# Variants of a minibinder against RatA

The target was the bacterial ribosome association toxin RatA.

Target sequence: MPQITRSALVPFSAKQMFDLVNDVESYPAFLPGCAGSKIIESSDQHMMAAVDVAKAGIKKTFVTRNQLTSFQNIEMQLVEGPFQKLVGGWKFIELDAEACKVELNLDFEFTNAIVEMAFGKVFKELTNNMVSAFTQRAKEIYGF

Starting binder sequence: DMTEGDRKTEILIEFAQDVRANGRKLTSEDMQIIAIILGKLFAEGEASPELLIEAARYYLELVKAAEQ

Backbone model:
Amino acid sequence: MPQITRSALVPFSAKQMFDLVNDVESYPAFLPGCAGSKIIESSDQHMMAAVDVAKAGIKKTFVTRNQLTSFQNIEMQLVEGPFQKLVGGWKFIELDAEACKVELNLDFEFTNAIVEMAFGKVFKELTNNMVSAFTQRAKEIYGF
Amino acid sequence: DMTEGDRKTEILIEFAQDVRANGRKLTSEDMQIIAIILGKLFAEGEASPELLIEAARYYLELVKAAEQ
């Protein structure tokens, strides 16, 4: 089963990184390949969001339902998109008041082999680079 | 049985193991963050000295491997 596992130590609090990753509407401003985003539903503990991923003239929208554990976890489940399944999410593990470990873990399966051939490389590049993109964005927003 | 300091120290060990397993290299920024966290854990006295030494050894091995 294909999976993405990425982690980084960052000089920002778990709260800062959680808030940044949970700010889905900001994604088009800094995530490569993200052409748009929208929050469909939101509460303190749940969010439903749509994200548009585009490259080389191909655009795909996927919708996730996220369970939020404030400043600790964002658990993601696919609602709609080019996957048979997509589950996983983010963890923000406090190591210090101003440092944390950020983890991204995704288990996924594309709808079929044709979708995997067309979209798989772009999706893997996006997800493999997400942790570093958020780290760089955190430097822009919270500090130098 | 496990203190918060021990838990944090084990997280640092796991990160070092992940870096090695994936062929990653630590940046100078990574090492600065690691050094600050380890120093605070040592100064606070909540993590066992044996576990702190183990964490430090993993990171020193990563640095040595990068120098060739």
């Amino acid at each position: 089963m294909p999976q993405i596992t990425r982690s980084a130590l960052v000089p920002f609090s778990a709260k800062q990184m959680f808030d940044l990753v949970n700010d889905v509407e900001s994604y088009p401003a800094f995530l490569p390949g993200c052409a748009g985003s929208k929050i469909i539903e939101s509460s303190d503990q749940h969010m439903m969001a749509a994200v548009d991923v585009a490259k080389a003239g191909i655009k795909k929208t996927f919708v996730t339902r996220n369970q939020l554990t404030s400043f600790q976890n964002i658990e993601m489940q696919l609602v709609e998109g080019p996957f048979q399944k997509l589950v996983g999410g983010w963890k923000f593990i406090e190591l210090d008041a101003e440092a944390c470990k950020v983890e991204l873990n995704l288990d996924f399966e594309f709808t079929n082999a044709i979708v995997e051939m067309a979209f798989g490389k772009v999706f893997k590049e996006l997800t493999n680079n997400m942790v570093s993109a958020f780290t760089q964005r955190a430097k822009e927003i919270y500090g130098f | 049985d496990m203190t918060e300091g021990d838990r944090k120290t084990e997280i640092l060990i796991e990160f070092a193991q992940d870096v090695r397993a994936n062929g990653r290299k630590l940046t100078s920024e990574d090492m600065q963050i690691i050094a600050i966290i380890l120093g605070k854990l040592f100064a606070e006295g909540e993590a066992s000295p044996e576990l702190l030494i183990e964490a430090a050894r993993y990171y020193l091995e990563l640095v040595k491997a990068a120098e060739q």

All structures and changes in binding here were predicted by a model, not measured at the bench.

## Variant 1: I11R and K40G

In the starting binder, the first parent, I11 on helix 1 rested against target I93, L95 and K101, while K40 on helix 2 formed a salt bridge with target D96. With I11R and K40G, predicted affinity fell sharply. The model could not place the binder reliably. Adding charge beside hydrophobic residues and removing the salt bridge could each have contributed.

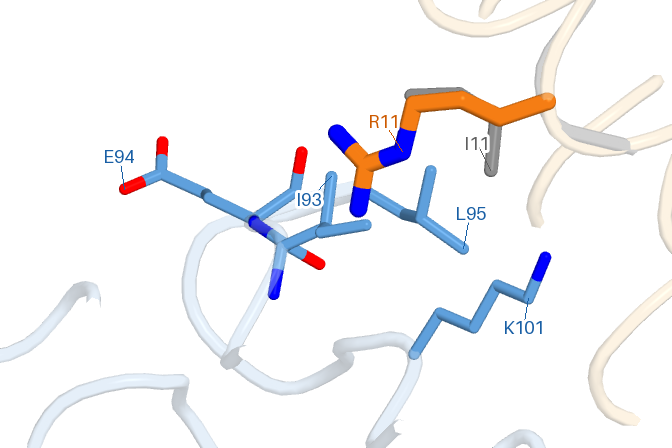
I11R overlaid on the parent's pose, with the old side chain gray, the new one orange and target I93, E94, L95 and K101 blue. Here and below, any dashes link polar atoms that lie close in one sampled model; some don't hold up in repeat predictions, and the text doesn't count them.

## Variant 2: I33D and I37L

I33D and I37L changed helix 2, where I33 touched target L9, V10 and P11, and I37 touched target L95. The pair was predicted to be harmful. No dependable pose emerged, but aspartate probably suited the nonpolar patch poorly.

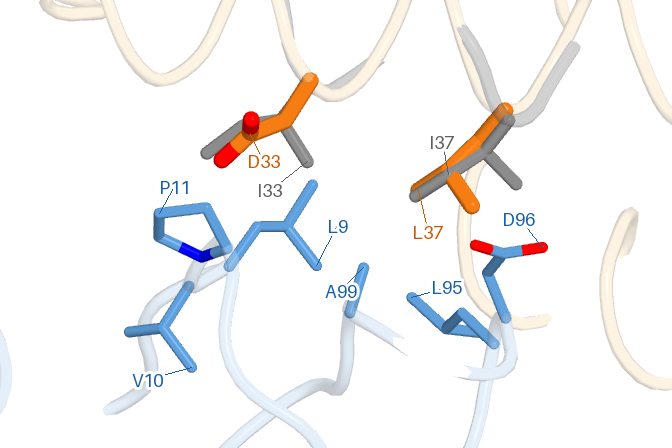
I33D and I37L overlaid on the parent's pose, near target L9, V10, P11 and L95.

## Variant 3: D18A

D18A removed a helix 1 carboxylate that only grazed target S7. By the model, this variant was less likely to bind, and its placement was uncertain. So faint a contact did not readily explain the loss.

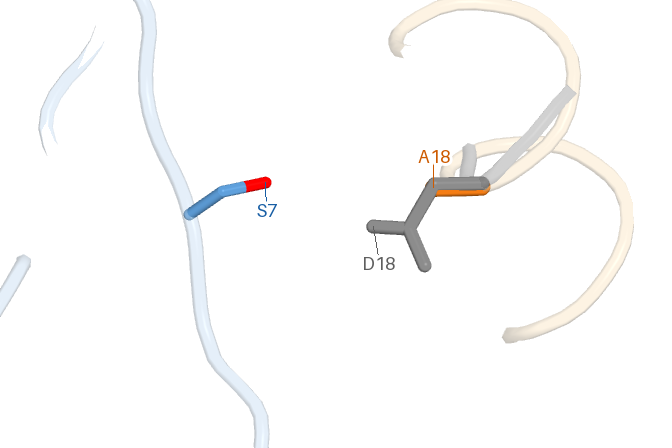
D18A beside target S7.

## Variant 4: R7I and I37V

R7I replaced a helix 1 residue with no consistent target contact, and I37V shortened a helix 2 side chain lying against target L95. Predicted affinity rose, and this variant became the parent. V37 still met L95, I7 found no regular partner, and binder E29 gained packing against target P11. Valine may have fitted more comfortably, although neither swap was tested alone.

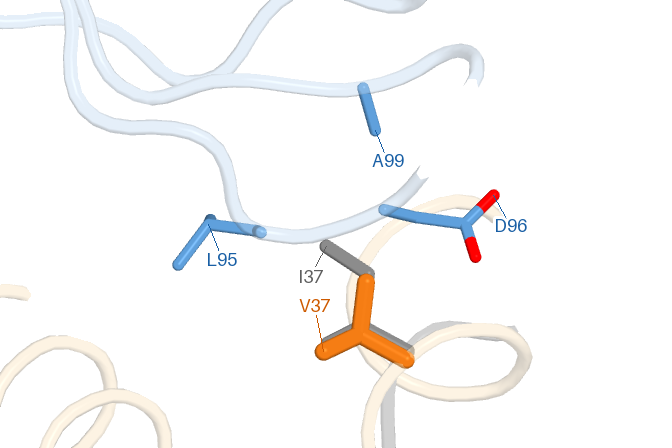
I37V with target L95, D96 and A99.

## Variant 5: L12Q and V37L

L12Q altered a helix 1 leucine that brushed target L9 and L95, while V37L enlarged the valine touching L95. Together they were predicted to diminish binding greatly. The binding pose was unresolved. Glutamine may have disturbed hydrophobic packing, or leucine may have been an awkward shape at position 37.

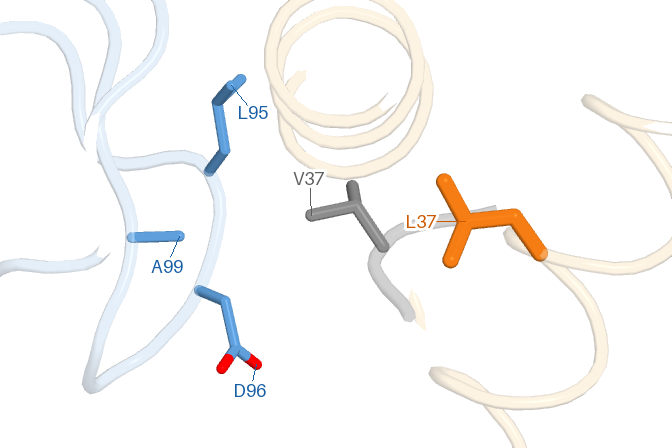
V37L overlaid on the parent's pose, near target L95, D96 and A99.

## Variant 6: I11S and E29K

I11S changed the residue contacting target I93, L95 and K101. E29K reversed the charge of a helix 2 glutamate that touched target P11 and paired with target K139. The variant was far less likely to bind, by the model, which offered no trustworthy pose. Repulsion between K29 and K139 was a plausible cause, with serine's share unknown.

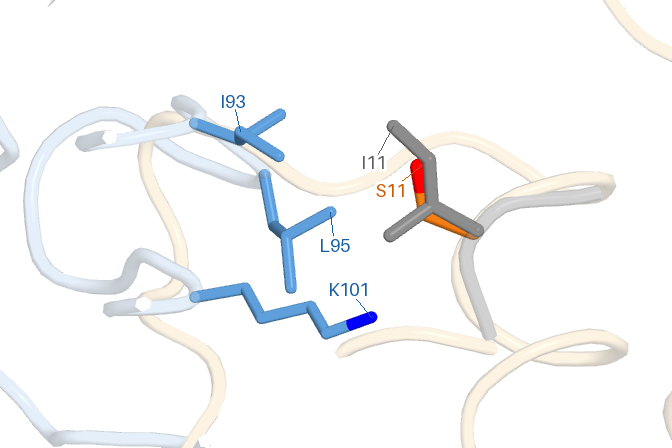
I11S overlaid on the parent's pose, near target I93, L95 and K101.

## Variant 7: K8N and E29W

K8N shortened a helix 1 lysine lying along target L95, and E29W replaced the partner of target P11 and K139. Predicted affinity dropped steeply. The binder had no settled position. Tryptophan could not supply the salt bridge, and asparagine may have been too short to cover L95.

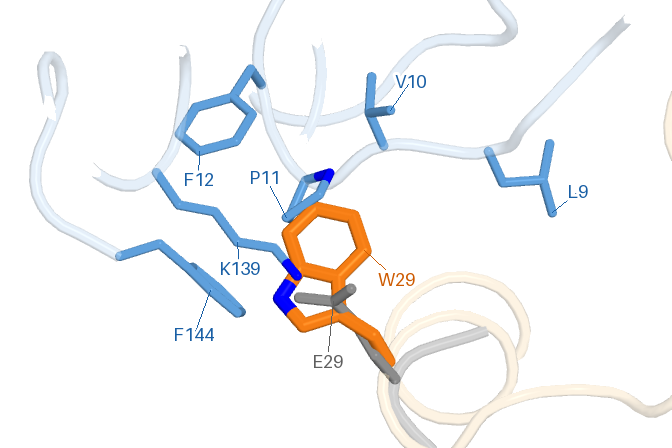
E29W overlaid on the parent's pose, near target P11, F12, K139 and F144.

## Variant 8: K8E and F15M

K8E and F15M both lay on helix 1, where K8 touched target L95 and F15 sat against target A8, L9 and K101. The combination was predicted to be very harmful. With no reliable complex to inspect, the suspects were the loss of a broad aromatic face and the charge reversal at position 8.

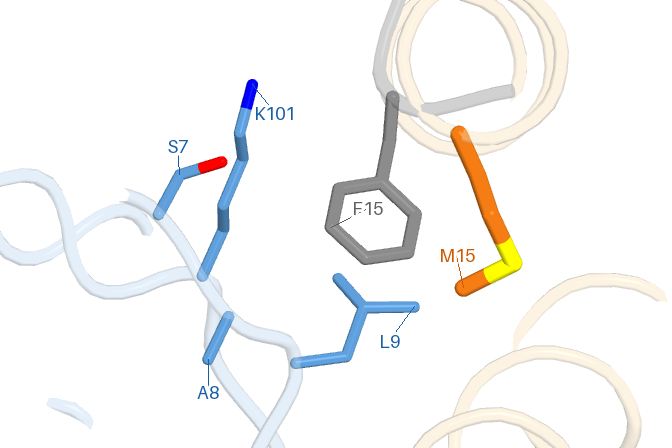
F15M overlaid on the parent's pose, near target S7, A8, L9 and K101.

## Variant 9: K8F and F15E

K8F put a ring in place of the lysine on target L95, while F15E replaced the ring on target A8, L9 and K101 with an acid. The swaps were predicted to diminish binding severely, and left the pose in doubt. Glutamate likely made a poor cover for A8 and L9, though K8F may also have hurt.

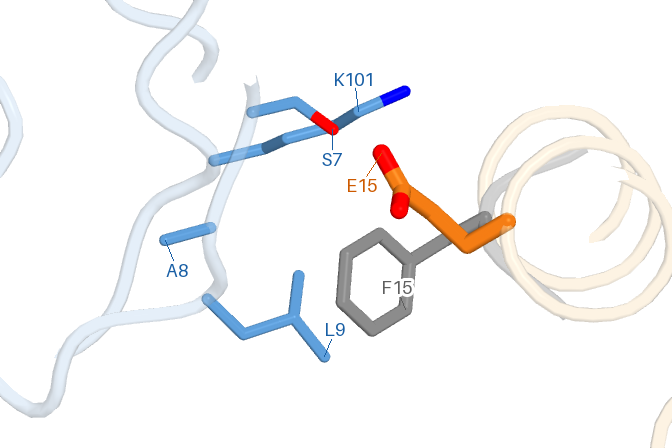
F15E overlaid on the parent's pose, near target S7, A8, L9 and K101.

## Variant 10: E29H

E29H alone replaced the glutamate that touched target P11 and formed a salt bridge with target K139. Predicted affinity fell a long way. H29 kept no lasting contact with the target. This suggested that the negative charge mattered, consistent with the variants containing E29K and E29W.

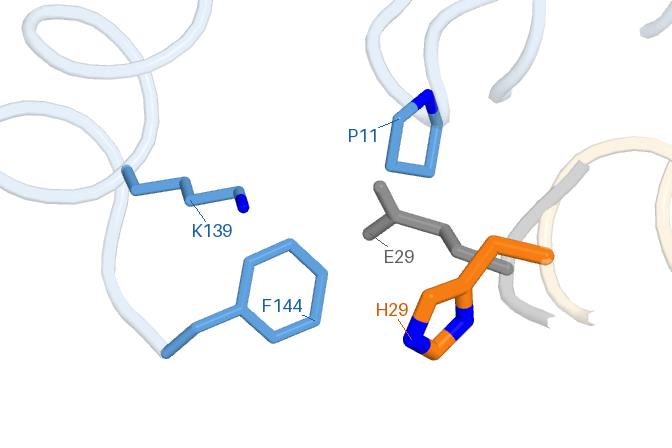
E29H with target P11, K139 and F144.

## Variant 11: K40L

K40L exchanged the lysine that lay against target D96, and paired with its charge, for a hydrophobic residue. By the model, the binder became much less likely to bind. It could not be positioned with confidence, probably because leucine offered nothing to complement the carboxylate.

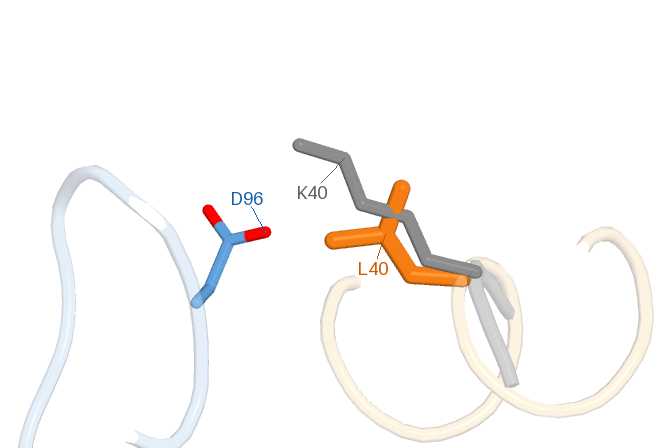
K40L overlaid on the parent's pose, beside target D96.

## Variant 12: I11E

I11E introduced an acid where isoleucine had met target I93, L95 and K101. This swap was predicted to be highly harmful, and no credible pose remained. The cost of burying a charge beside I93 and L95 presumably outweighed any attraction to K101.

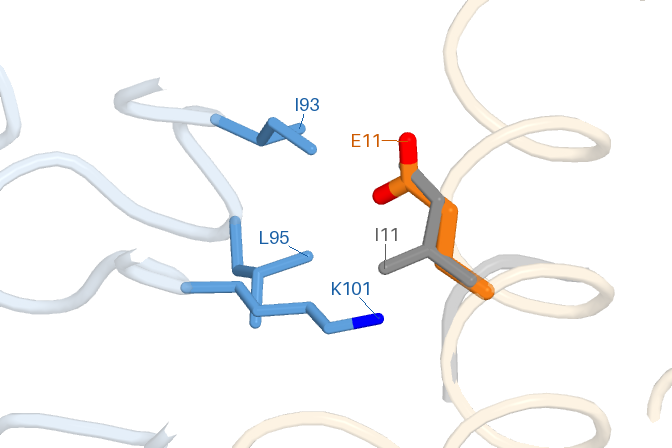
I11E overlaid on the parent's pose, near target I93, L95 and K101.

## Variant 13: K8V and I33V

K8V shortened the side chain on target L95, and I33V trimmed the one on target L9, V10 and P11. A large fall in predicted affinity followed, along with an uncertain pose. Both valines may have lacked reach, but their effects could not be separated.

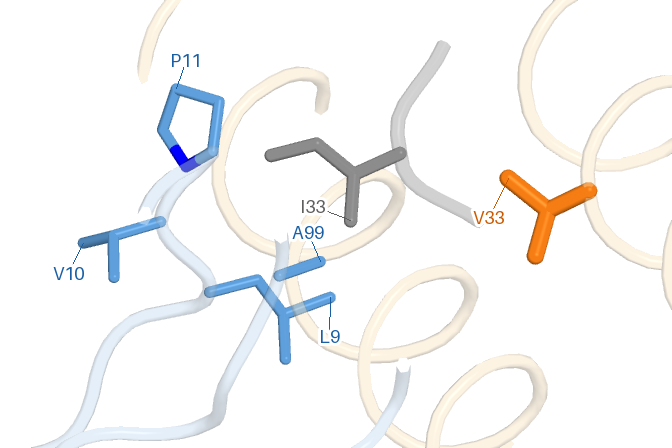
I33V overlaid on the parent's pose, near target L9, V10, P11 and A99.

## Variant 14: I11A

I11A reduced the side chain facing target I93, L95 and K101 to a methyl group. It was predicted to boost binding greatly and was carried into the new parent. A11 still touched I93 and made a backbone hydrogen bond to K101. Elsewhere, binder L12 settled against target L9, binder F15 reached target S7, and binder E14 formed a salt bridge with K101. The smaller residue probably let helix 1 sit closer to the target's strands, so isoleucine may have been an obstacle despite its contacts.

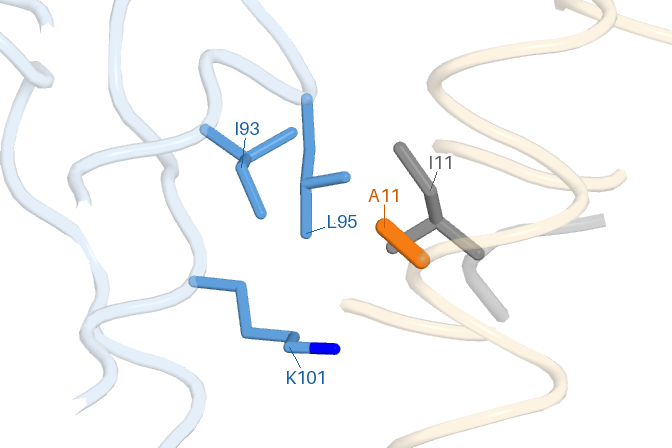
I11A with target I93, L95 and K101.

## Variant 15: V37R

V37R placed a long, positive side chain where valine touched target L95. Predicted affinity fell. R37 lay against target L95, D96 and A99 and formed a salt bridge with D96. Binder K8 gained a hydrogen bond to the L95 backbone and binder L12 packed against L95, but R24, in the binder's loop, lost its hydrogen bond to the backbone of target S7. Accommodating arginine may have shifted the binder at a cost that the added contacts did not repay.

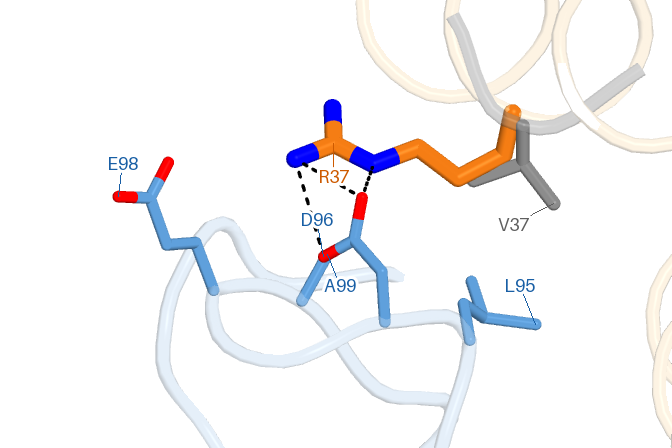
V37R with target L95, D96, E98 and A99.

## Variant 16: K8Y and V37N

K8Y and V37N changed residues that met target L95 from separate helices. The model judged this variant far less likely to bind and gave it no firm placement. A bulky ring on one side, a polar amide on the other, or both may have spoiled the packing around L95.

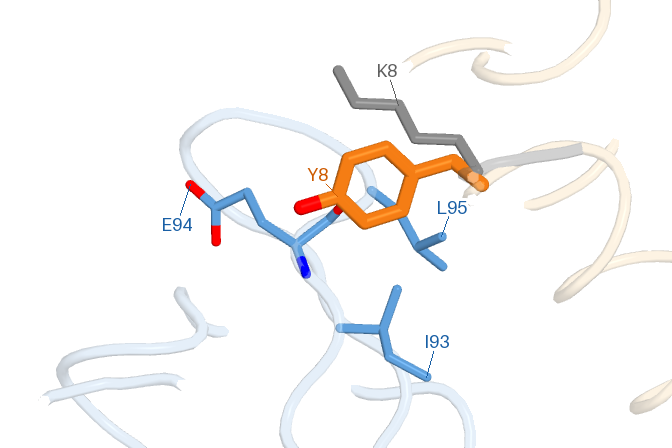
K8Y overlaid on the parent's pose, near target I93, E94 and L95.

## Variant 17: K40G

K40G, this time alone, removed the side chain paired with target D96. It was predicted to be very harmful. G40 made no persistent target contact. Glycine may also have loosened helix 2, but the similar result with helix-friendly leucine pointed to the lost salt bridge.

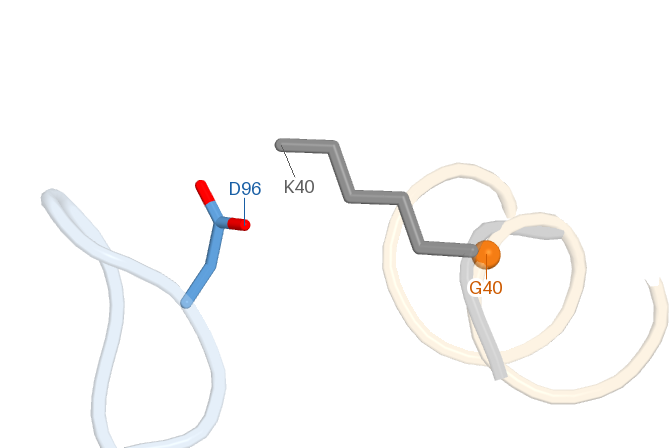
K40G beside target D96.

## Variant 18: L12I and D30E

L12I reshaped the helix 1 residue resting on target L9, and D30E lengthened a helix 2 acid that scarcely reached L9. The pair was predicted to be helpful, and both swaps passed into the parent. E30 packed against L9 and hydrogen-bonded to its backbone, whereas I12 had no stable target contact. Binder D18 and N22 gained packing against target R6, with N22 also hydrogen-bonding to it. Glutamate's extra reach to the strand backbone was a plausible explanation, though D30E was not isolated.

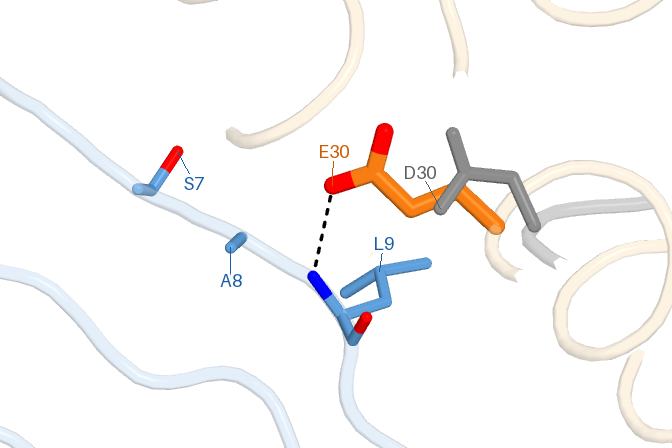
D30E with target S7, A8 and L9.

## Variant 19: A11R and E29D

A11R enlarged the alanine that touched target I93 and K101 and made a backbone hydrogen bond to K101. E29D shortened the acid contacting target P11 and K139. Predicted affinity fell heavily. D29 kept both the packing and the salt bridge, while R11 met target I93 and L95 and hydrogen-bonded to the backbone of target E94. However, binder F15 lost its contact with target S7, and binder D18 lost its packing on target R6 and its hydrogen bond to the S7 backbone. Arginine may have levered helix 1 away, although a cost from E29D could not be excluded.

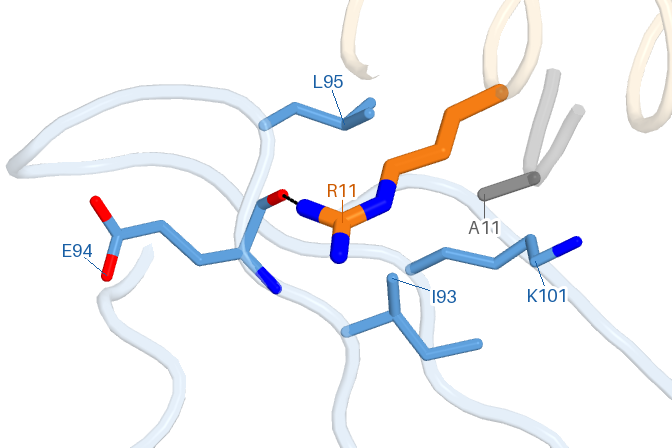
A11R with target I93, E94, L95 and K101.

## The final design: R7I, I11A, L12I, D30E and I37V

Variant 18 was the best overall. By the model, it was far more likely to bind than the starting design, and its interface was predicted with confidence.

Final binder sequence: DMTEGDIKTEAIIEFAQDVRANGRKLTSEEMQIIAIVLGKLFAEGEASPELLIEAARYYLELVKAAEQ

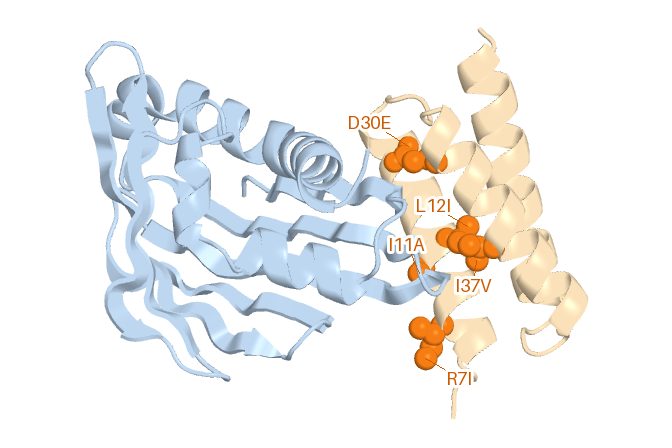
The final complex, with the target pale blue, the binder pale orange and side chains that differ from the start as orange spheres.

## What RatA wants from a binder

The predictions favored nonpolar cover for the target's strands: an aromatic F15 over target S7, A8 and L9, branched I33 and I34 around target L9, and a compact V37 on target L95. At binder position 11, facing target I93 and K101, they strongly preferred small, uncharged alanine.

Around this core, they favored complementary charges, with an acid at binder position 29 for target K139 and a lysine at position 40 for target D96. Binder E14 also paired with target K101. In the final model, binder K8, D18, N22, R24 and E30 hydrogen-bonded to the target's backbone, suggesting a need for polar side chains with enough reach.

The predictions argued against bulk or charge at position 11, arginine at 37, alanine at 18, and giving up the salt bridge at 29 or 40. Variants that changed K8, F15 or I33 also lost predicted affinity, but each carried another swap, so the case for keeping those residues was less direct.